# Design review: a nanobody against the DUF3499 domain-containing protein

The target is a DUF3499 domain-containing protein from Streptomyces.

Target sequence: MMPPMCAVCPDTPHADKPLSRFTLVYFRATRTYDDDWVGHPENAVWFCDDHAHLAEGLTDLTAPEALARIPAR

Starting nanobody: QVQLVESGGGLVQAGGSLKVSCAASGRTSSIPAIAWFRQAPGKEREFVSGIFSFGMTDYADSVKGRFTISRDNTKNTVSLQMDSLKPEDTAVYYCAAQKGRIVRIDDEDRYDYWGQGTQVTVSS

Predicted starting complex, target first:
């Protein structure tokens, strides 16, 4: 499993910045996930605490659509 | 609808160990995060540890290195192994689950489902 990285900047969890400082946002899925699904779904995207607010109000979009609306860092 | 039931609490001497477990039932598929919170007498409830559906974990600073959260991959059971217990770990331990689209592992306001709690008492 790849470590989480903020979709907007190169930030990732480490000893001084734990995973609790990151937000996982579920955008609109592009496929159906069964109840017994395992793994990281395509619609789940990590944001650091500085950028998580940028995803608010966008969760009805697919992840590519939402990320296209988020300003470049 | 998710039901959560904690078990395994009890009385233990300082320096000892205890394991608490959380059994989830109902519509348990695709739960993004399950976490343990605790509330000591006279204090606000606080985050202890959480685990994402895909296995990543996090811990409050006060328990890092002493507590280990784990998940049974074929059951909806999440456990918290608590080692090197201190009197300040005395609290009611709650299991909680998030099902929303914006998931913060340590944000108790985002947890939709809560267990009844299990008492952990650490005597000096």
């Amino acid at each position: 499993m790849m470590p989480p990285m903020c979709a907007v900047c190169p930030d990732t969890p480490h000893a001084d910045k734990p995973l609790s400082r990151f937000t996982l946002v579920y955008f609109r899925a592009t496929r159906t996930y069964d109840d017994d699904w395992v793994g990281h779904p395509e619609n789940a995207v990590w944001f650091c605490d500085d950028h998580a607010h940028l995803a608010e109000g966008l969760t009805d979009l697919t992840a590519p659509e939402a990320l296209a609306r988020i300003p470049a860092r | 609808q998710v039901q959560l039931v904690e078990s395994g609490g009890g009385l233990v001497q300082a320096g000892g160990s205890l394991k608490v477990s959380c059994a989830a039932s109902g519509r348990t598929s695709s739960i993004p995060a399950i976490a343990w919170f605790r509330q000591a007498p006279g204090k606000e409830r606080e985050f202890v540890s959480g685990i994402f559906s895909f296995g990543m974990t996090d811990y409050a600073d006060s328990v890092k290195g002493r507590f280990t959260i784990s998940r049974d991959n074929t059951k909806n059971t999440v456990s918290l192994q608590m080692d090197s217990l201190k009197p300040e770990d005395t609290a009611v331990y709650y299991c909680a689950a998030q099902k929303g689209r914006i998931v913060r592992i340590d944000d108790e306001d985002r947890y939709d489902y809560w267990g009844q709690g299990t008492q952990v008492t650490v005597s000096s």

Every structure and every effect on binding described here was computed, not measured. Residues are numbered sequentially along each chain, not by an antibody scheme.

## CDR1, CDR2 and the CDR3 strand

The first variant carried Ser30Asp in CDR1 and Arg104Lys in CDR3. The predicted effect on binding was neutral, and the starting design stayed the incumbent. Ser30 had no firm contact to lose, and Asp30 made none. Arg104 had hydrogen-bonded to the target's Thr23 and packed against it; Lys104 instead bonded to the backbone of Ser20 and formed a salt bridge with Asp49. The positive charge was kept, which may be why little changed.

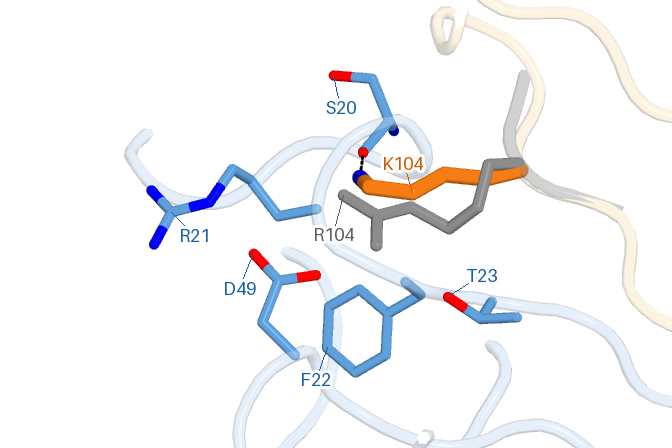
Close-up of Arg104Lys, with the old side chain in gray, the new one in orange and the target's residues, including Ser20, Thr23 and Asp49, in blue. Only one of the repeated predictions is pictured each time, with dashes for its possible hydrogen bonds; some don't hold up in repeat predictions, and the text doesn't count them.

The next variant combined Ser53Asn and Phe54Leu in CDR2 with Arg104Tyr in CDR3. It was predicted to impair binding severely, so the incumbent stood. Phe54 had packed against the target's Met1, Leu24, His40 and Trp46, and Arg104 had held Thr23. The variant's modelled placement was too uncertain to show what replaced those contacts. Losing the positive charge at 104 is a plausible contributor, but the three mutations cannot be separated.

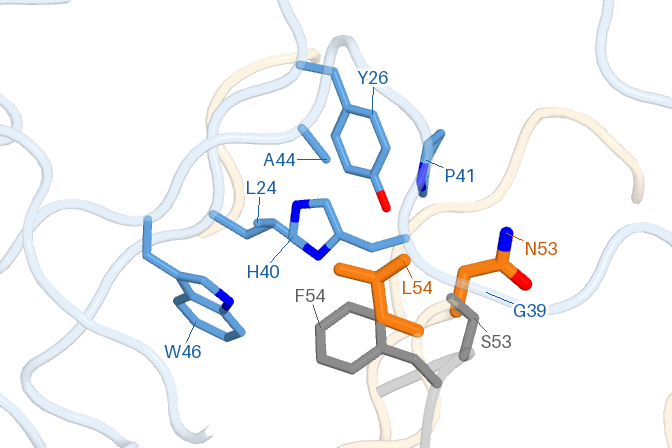
Close-up of Phe54Leu and Ser53Asn near the target's Leu24, Tyr26, His40 and Trp46.

Pro32Ile in CDR1 was then paired with Met56Leu in CDR2. The predicted effect was negative, and the incumbent was kept. Ile32 still packed against the target's Tyr26, as Pro32 had. Met56 had touched Met1, Pro4 and Leu19; Leu56 kept Leu19, gained Trp46 and lost the other two. Nearby, the binder's Phe52 let go of Leu19 and its Phe54 of Trp46. Leucine's shorter side chain may have reached the target's N-terminus less well, though Pro32Ile could also have contributed.

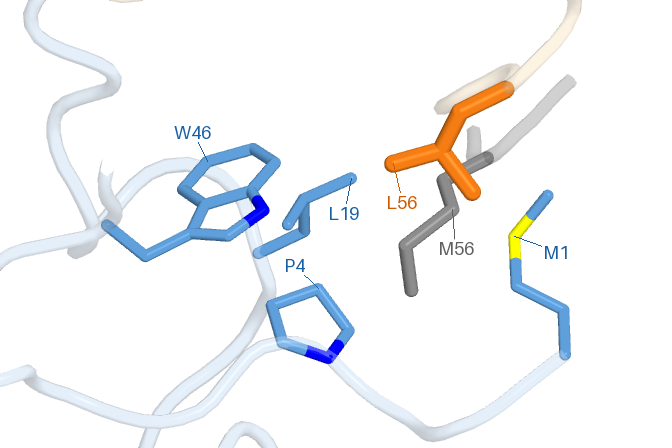
Close-up of Met56Leu with the target's Met1, Pro4, Leu19 and Trp46.

Another variant joined Phe54Ala in CDR2 to Val103Phe in CDR3. It was predicted to impair binding, and the incumbent did not change. Phe54 had supplied a broad nonpolar contact, while Val103 paired backbone to backbone with the target's Leu24 and packed against Leu24 and Tyr26. No dependable placement emerged for the variant. One mutation removed bulk and the other added it, so either could have upset the fit.

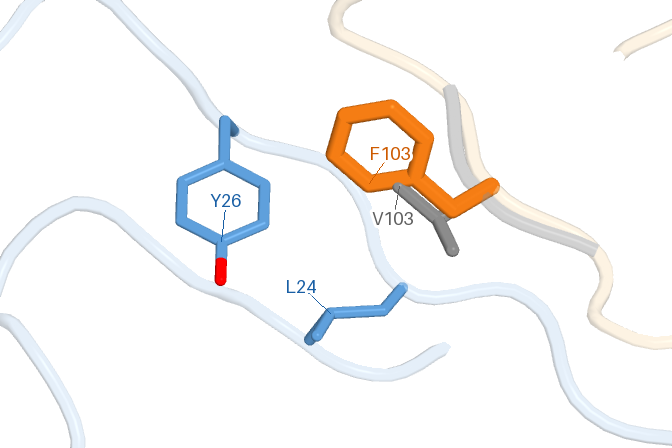
Close-up of Val103Phe beside the target's Leu24 and Tyr26.

## Position 54 and the charged side of CDR3

Phe54Met was tested alone in CDR2. This mutation is predicted to improve binding, and it was carried into the incumbent. Met54 kept the packing on the target's Leu24 and His40 but gave up Met1 and Trp46. The binder's Met56 picked up Trp46, while Arg104 moved against Arg21, a like-charged neighbor, and lost its hydrogen bond to Thr23. Methionine is nonpolar but slimmer and more flexible than phenylalanine, which may have let the surrounding loop settle better.

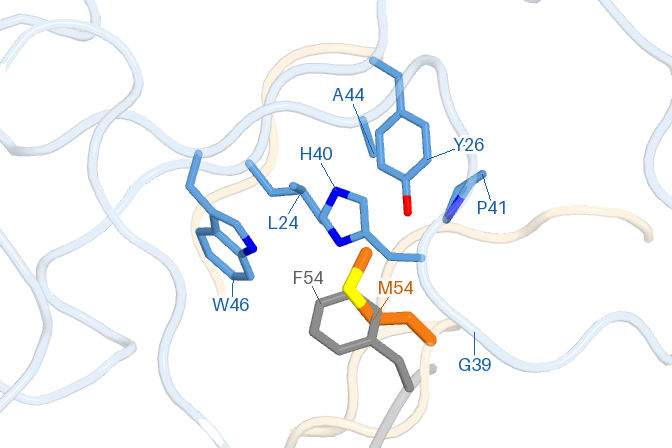
Close-up of Phe54Met with the target's Leu24, His40, Pro41 and Trp46.

The following variant held Asp58Glu in CDR2 plus Val103Trp and Arg104Asp in CDR3. Its predicted effect was strongly negative, leaving the incumbent in place. Asp58 had hydrogen-bonded to Ser20 of the target, Val103 had packed on Leu24 and Tyr26, and Arg104 had formed a salt bridge with Asp49. The variant's own contacts could not be read reliably. At 104, the new acid would be expected to repel Asp49 where arginine attracted it, but the other two mutations may also have done harm.

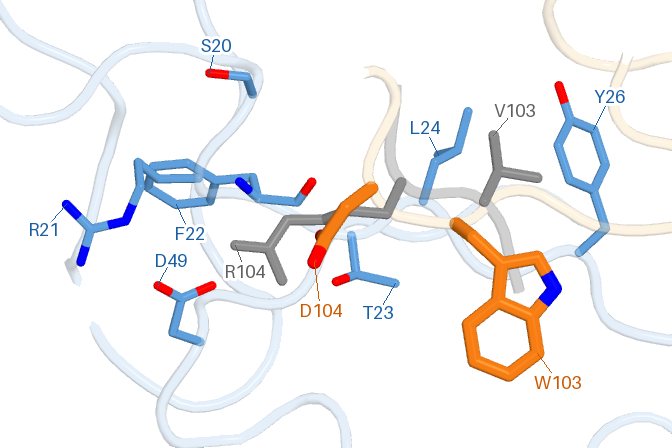
Close-up of Val103Trp and Arg104Asp, with the variant laid onto the earlier design's pose, near the target's Ser20, Leu24, Tyr26 and Asp49.

Three CDR3 mutations came together next: Arg101Gln, Val103Glu and Asp106Glu. They were predicted to impair binding severely, and the incumbent remained. Gln101 kept the backbone pairing with the target's Tyr26 and most of the polar contacts near Thr59, but lost the bond to Phe27. Glu103 kept its backbone pairing with Leu24 yet no longer packed on Tyr26. Glu106 still touched Ser20. A charged side chain in the nonpolar setting of position 103 is the likeliest problem, although no variant isolated it.

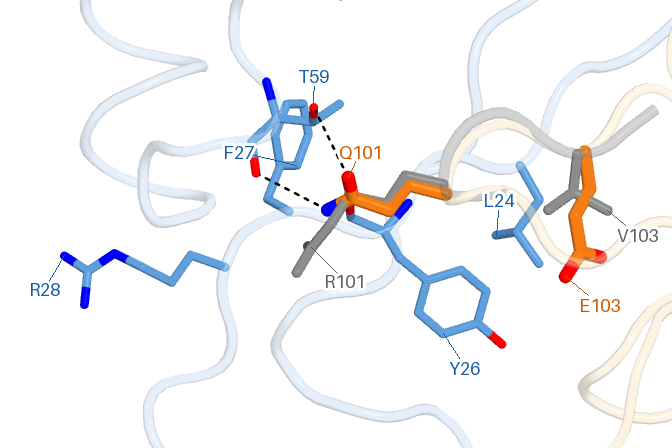
Close-up of Arg101Gln and Val103Glu with the target's Leu24, Tyr26, Phe27 and Thr59.

## CDR2 between the target's N-terminus and Ser20

One variant paired Thr28Ile in CDR1 with Met56Tyr in CDR2. The pair was predicted to improve binding, and both mutations entered the incumbent. Neither Thr28 nor Ile28 had a steady contact with the target. Tyr56 kept the packing on Pro4, Leu19 and Trp46, added Met1, and hydrogen-bonded to the backbone of Met2. Tyrosine's mix of aromatic surface and polar hydroxyl probably suits this stretch, but the contribution of Thr28Ile is unknown.

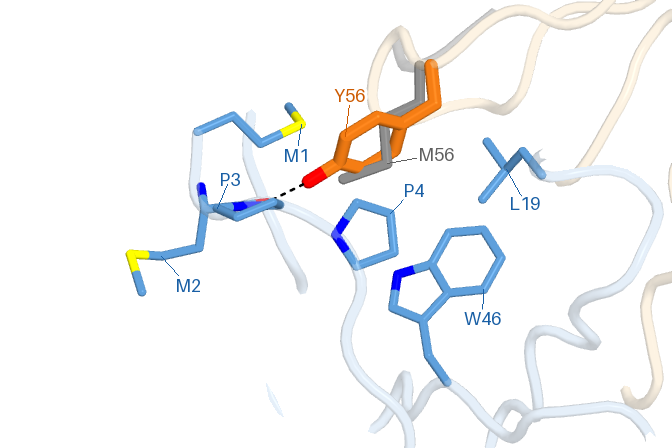
Close-up of Met56Tyr against the target's Met1, Met2, Pro4, Leu19 and Trp46.

Asp58Tyr in CDR2 was then combined with Val103Ile and Arg104Lys in CDR3. The predicted effect was positive, and all three mutations joined the incumbent. Asp58 had touched the target's Leu19 and bonded to Ser20; Tyr58 packed on Pro18, Leu19 and Ser20 and kept a hydrogen bond to Ser20. Ile103 preserved every contact of Val103. Lys104 retained the salt bridge with Asp49 and the bond to the backbone of Ser20, but dropped Thr23. The wider nonpolar contact at 58 may have helped, though the gain belongs to the set.

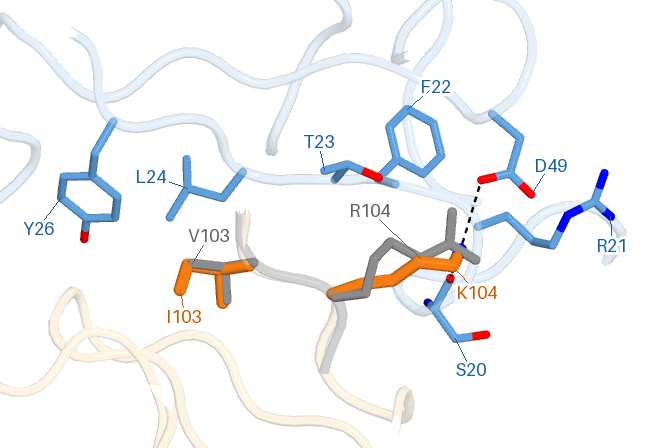
Close-up of Arg104Lys and Val103Ile with the target's Ser20, Thr23, Leu24, Tyr26 and Asp49.

Gly55Ser, Tyr58Arg and Asp106Glu followed in a single variant. It was predicted to impair binding severely, so the incumbent held. Ser55 gained contact with the target's Gly39, and Glu106 packed against Ser20. Arg58, however, kept only Leu19 of Tyr58's contacts, losing Pro18 and both the packing and the hydrogen bond at Ser20. Replacing an aromatic ring with a flexible charge probably weakened this patch, but the other two mutations were not tested apart from it.

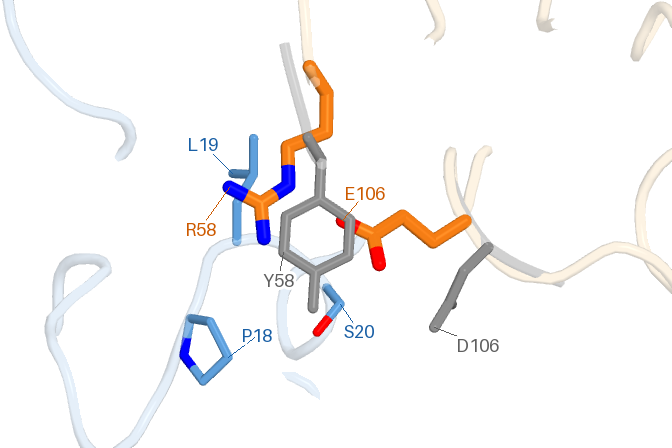
Close-up of Tyr58Arg and Asp106Glu near the target's Pro18, Leu19 and Ser20.

## The His40 side of CDR2 and its neighbors

Met54Tyr in CDR2 was tried with Ile103Leu in CDR3. The predicted effect was strongly negative, and the incumbent stayed. Tyr54 actually gained contacts, adding the target's Met1 and Pro41 and a hydrogen bond to Trp46, while Leu103 matched all of Ile103's. Elsewhere, the binder's Pro32 lost Tyr26 and its Phe52 lost Leu19. Tyrosine's bulk may have disturbed those neighbors; the contacts made at the mutated positions do not explain the decline.

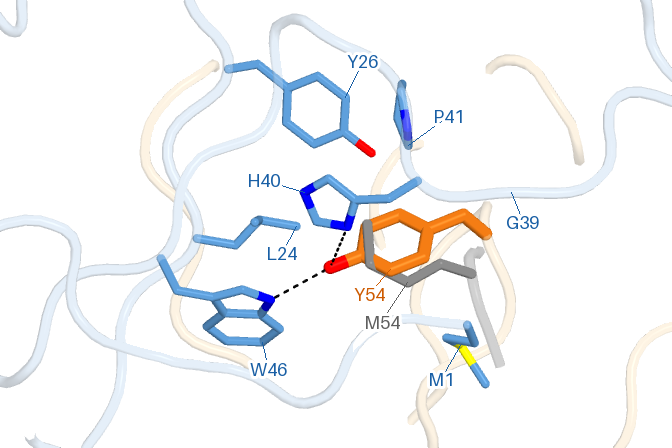
Close-up of Met54Tyr with the target's Met1, Leu24, His40, Pro41 and Trp46.

Met54Trp was tested by itself. This mutation is predicted to impair binding severely, and Met54 remained in the incumbent. Trp54 packed on the target's Gly39 and Pro41 as well as Leu24 and His40, bonded to Tyr26, and paired backbone to backbone with Gly39. Yet the binder's Phe52 lost Leu19 and its Arg27 lost Asp35. The large side chain may have gained local contact at the cost of the wider fit.

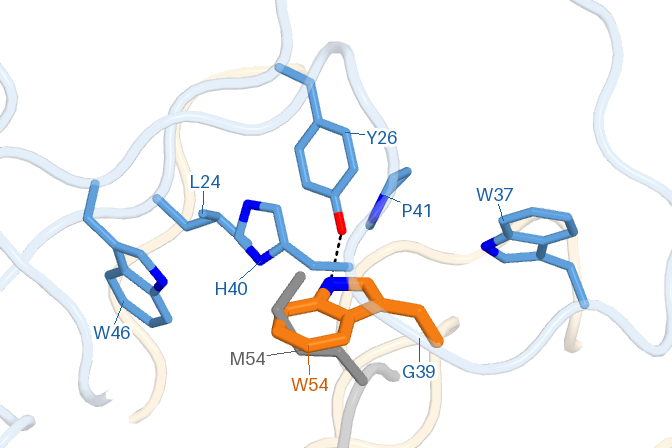
Close-up of Met54Trp with the target's Leu24, Tyr26, Gly39, His40 and Pro41.

Pro32Tyr in CDR1 and Phe52Leu in CDR2 were introduced together. They were predicted to impair binding severely, and neither was kept. Tyr32 still packed on the target's Tyr26, but Leu52 held only Trp46, where Phe52 had also covered Leu19 and Leu24. The binder's Arg27 and Ser29 both lost Asp35. The smaller, nonaromatic side chain at 52 offers a plausible reason, without ruling out a penalty from Tyr32.

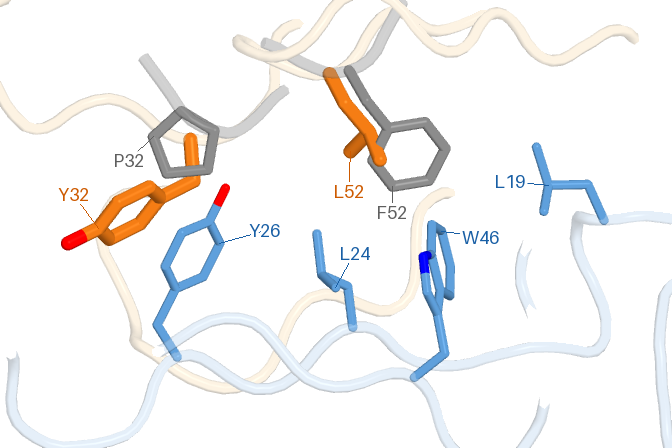
Close-up of Phe52Leu and Pro32Tyr with the target's Leu19, Leu24, Tyr26 and Trp46.

## Asp35, the N-terminus and the CDR3 strand

Ser29Trp was a single mutation in CDR1. Its predicted effect was negligible, so the incumbent kept Ser29. Both side chains hydrogen-bonded to the backbone of the target's Asp35. That shared contact may account for the similar result; the added aromatic bulk brought no clear benefit.

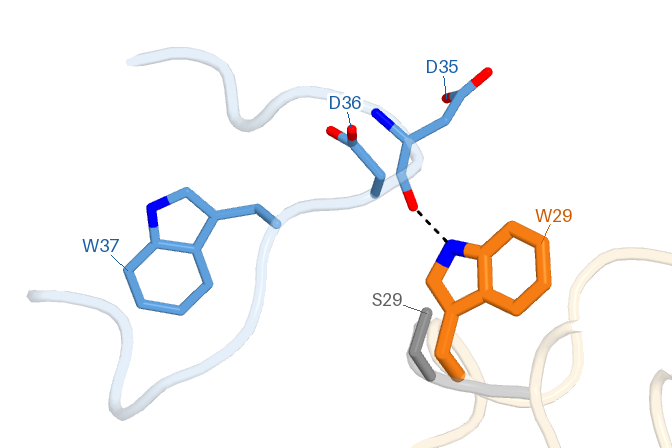
Close-up of Ser29Trp near the target's Asp35, Asp36 and Trp37.

A further variant combined Phe52Ile and Tyr56Gly in CDR2 with Asp106Tyr in CDR3. Binding was predicted to be severely impaired, and the incumbent was retained. Ile52 made only weak contact with the target's Leu24 and Trp46. Gly56 gave up the packing on Pro4 and Trp46 and the bond to the backbone of Met2, leaving a faint touch on Met1. Tyr106 gained packing on Leu19 and Ser20. Lost nonpolar surface at 52 and 56 probably outweighed that gain, though their shares are unknown.

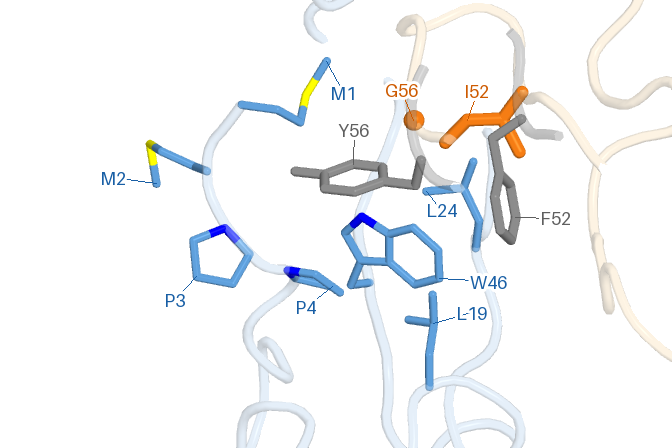
Close-up of Tyr56Gly and Phe52Ile with the target's Met1, Met2, Pro4, Leu19, Leu24 and Trp46.

Arg101Gly, Ile103Val and Lys104Gly were made together in CDR3. The predicted effect was strongly negative, and the incumbent did not move. Arg101 had packed on the target's Tyr26 and Thr59 and bonded to the backbone of Thr59; Lys104 had bridged to Asp49. The replacement contacts could not be modelled dependably. Both glycines removed a charged side chain, a likelier cause than the mild Ile103Val change, but this remains an inference.

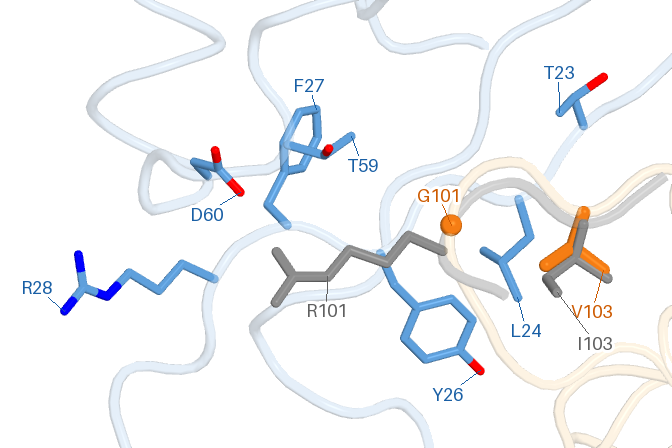
Close-up of Ile103Val and Arg101Gly near the target's Leu24, Tyr26 and Thr59.

Arg27Asn in CDR1, Gly55Leu in CDR2 and Ile103Trp in CDR3 formed one more variant. It was predicted to impair binding severely, and none of its mutations was adopted. Arg27 had packed on the target's Asp35, Gly55 had only grazed Met1, and Ile103 had packed on Leu24 and Tyr26. The variant had no trustworthy placement. Tryptophan may be too bulky at 103, but the combination hides each mutation's share.

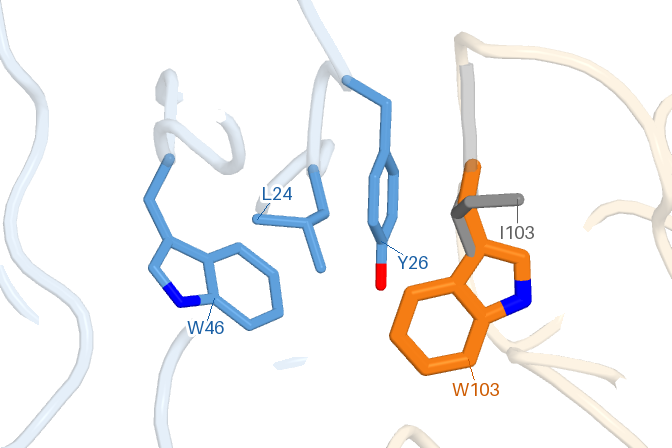
Close-up of Ile103Trp with the target's Leu24, Tyr26 and Trp46.

## The resulting design

The overall best was the incumbent carrying Thr28Ile, Phe54Met, Met56Tyr, Asp58Tyr, Val103Ile and Arg104Lys. Its binding is predicted to be far better than the starting design's.

Final nanobody: QVQLVESGGGLVQAGGSLKVSCAASGRISSIPAIAWFRQAPGKEREFVSGIFSMGYTYYADSVKGRFTISRDNTKNTVSLQMDSLKPEDTAVYYCAAQKGRIIKIDDEDRYDYWGQGTQVTVSS

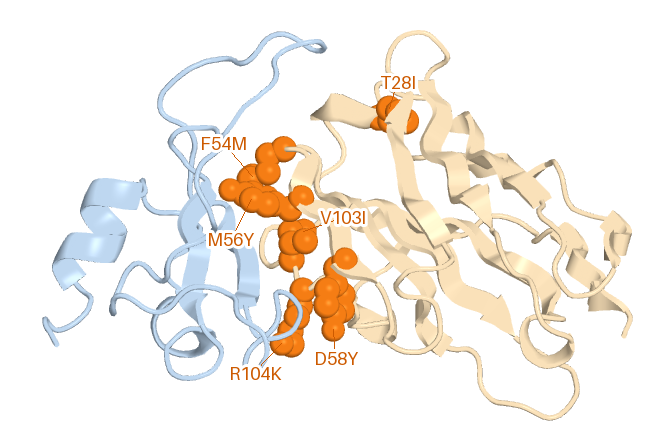
The whole final complex, with the target in pale blue, the binder in pale orange and the side chains that differ from the start as orange spheres.

## What this target wants from a binder

The predictions favor a mostly nonpolar CDR2 surface with a few polar anchors. Phe52 covers the target's Leu19, Leu24 and Trp46, and both variants with smaller aliphatic residues there fared badly, though always alongside other mutations. Position 54 gives the clearest lesson: methionine beat phenylalanine and tryptophan in single-mutation comparisons, so extra aromatic contact is no guarantee of a better design. Tyrosine at 56 and 58 suits the N-terminal stretch and the Pro18 to Ser20 patch, respectively, although both arrived with other mutations.

In CDR3, position 103 favors a compact, branched nonpolar residue, valine or isoleucine, facing Leu24 and Tyr26. Variants with phenylalanine, tryptophan or glutamate there did worse, and so did the one with leucine, but none isolated the position. Position 104 favors a positive charge near Asp49: lysine and arginine were both tolerated, while variants with tyrosine, aspartate or glycine fell far behind. Arg101 is best kept for its contacts with Tyr26 and Thr59, a cautious reading because its replacements were never tested alone.

CDR1 plays a supporting role. Pro32 meets Tyr26, and Arg27 and Ser29 meet Asp35; tryptophan at 29 was merely neutral. The main things to avoid are bulky aromatics at 54, acids at 103 or 104, and judging a mutation only by the contacts it adds.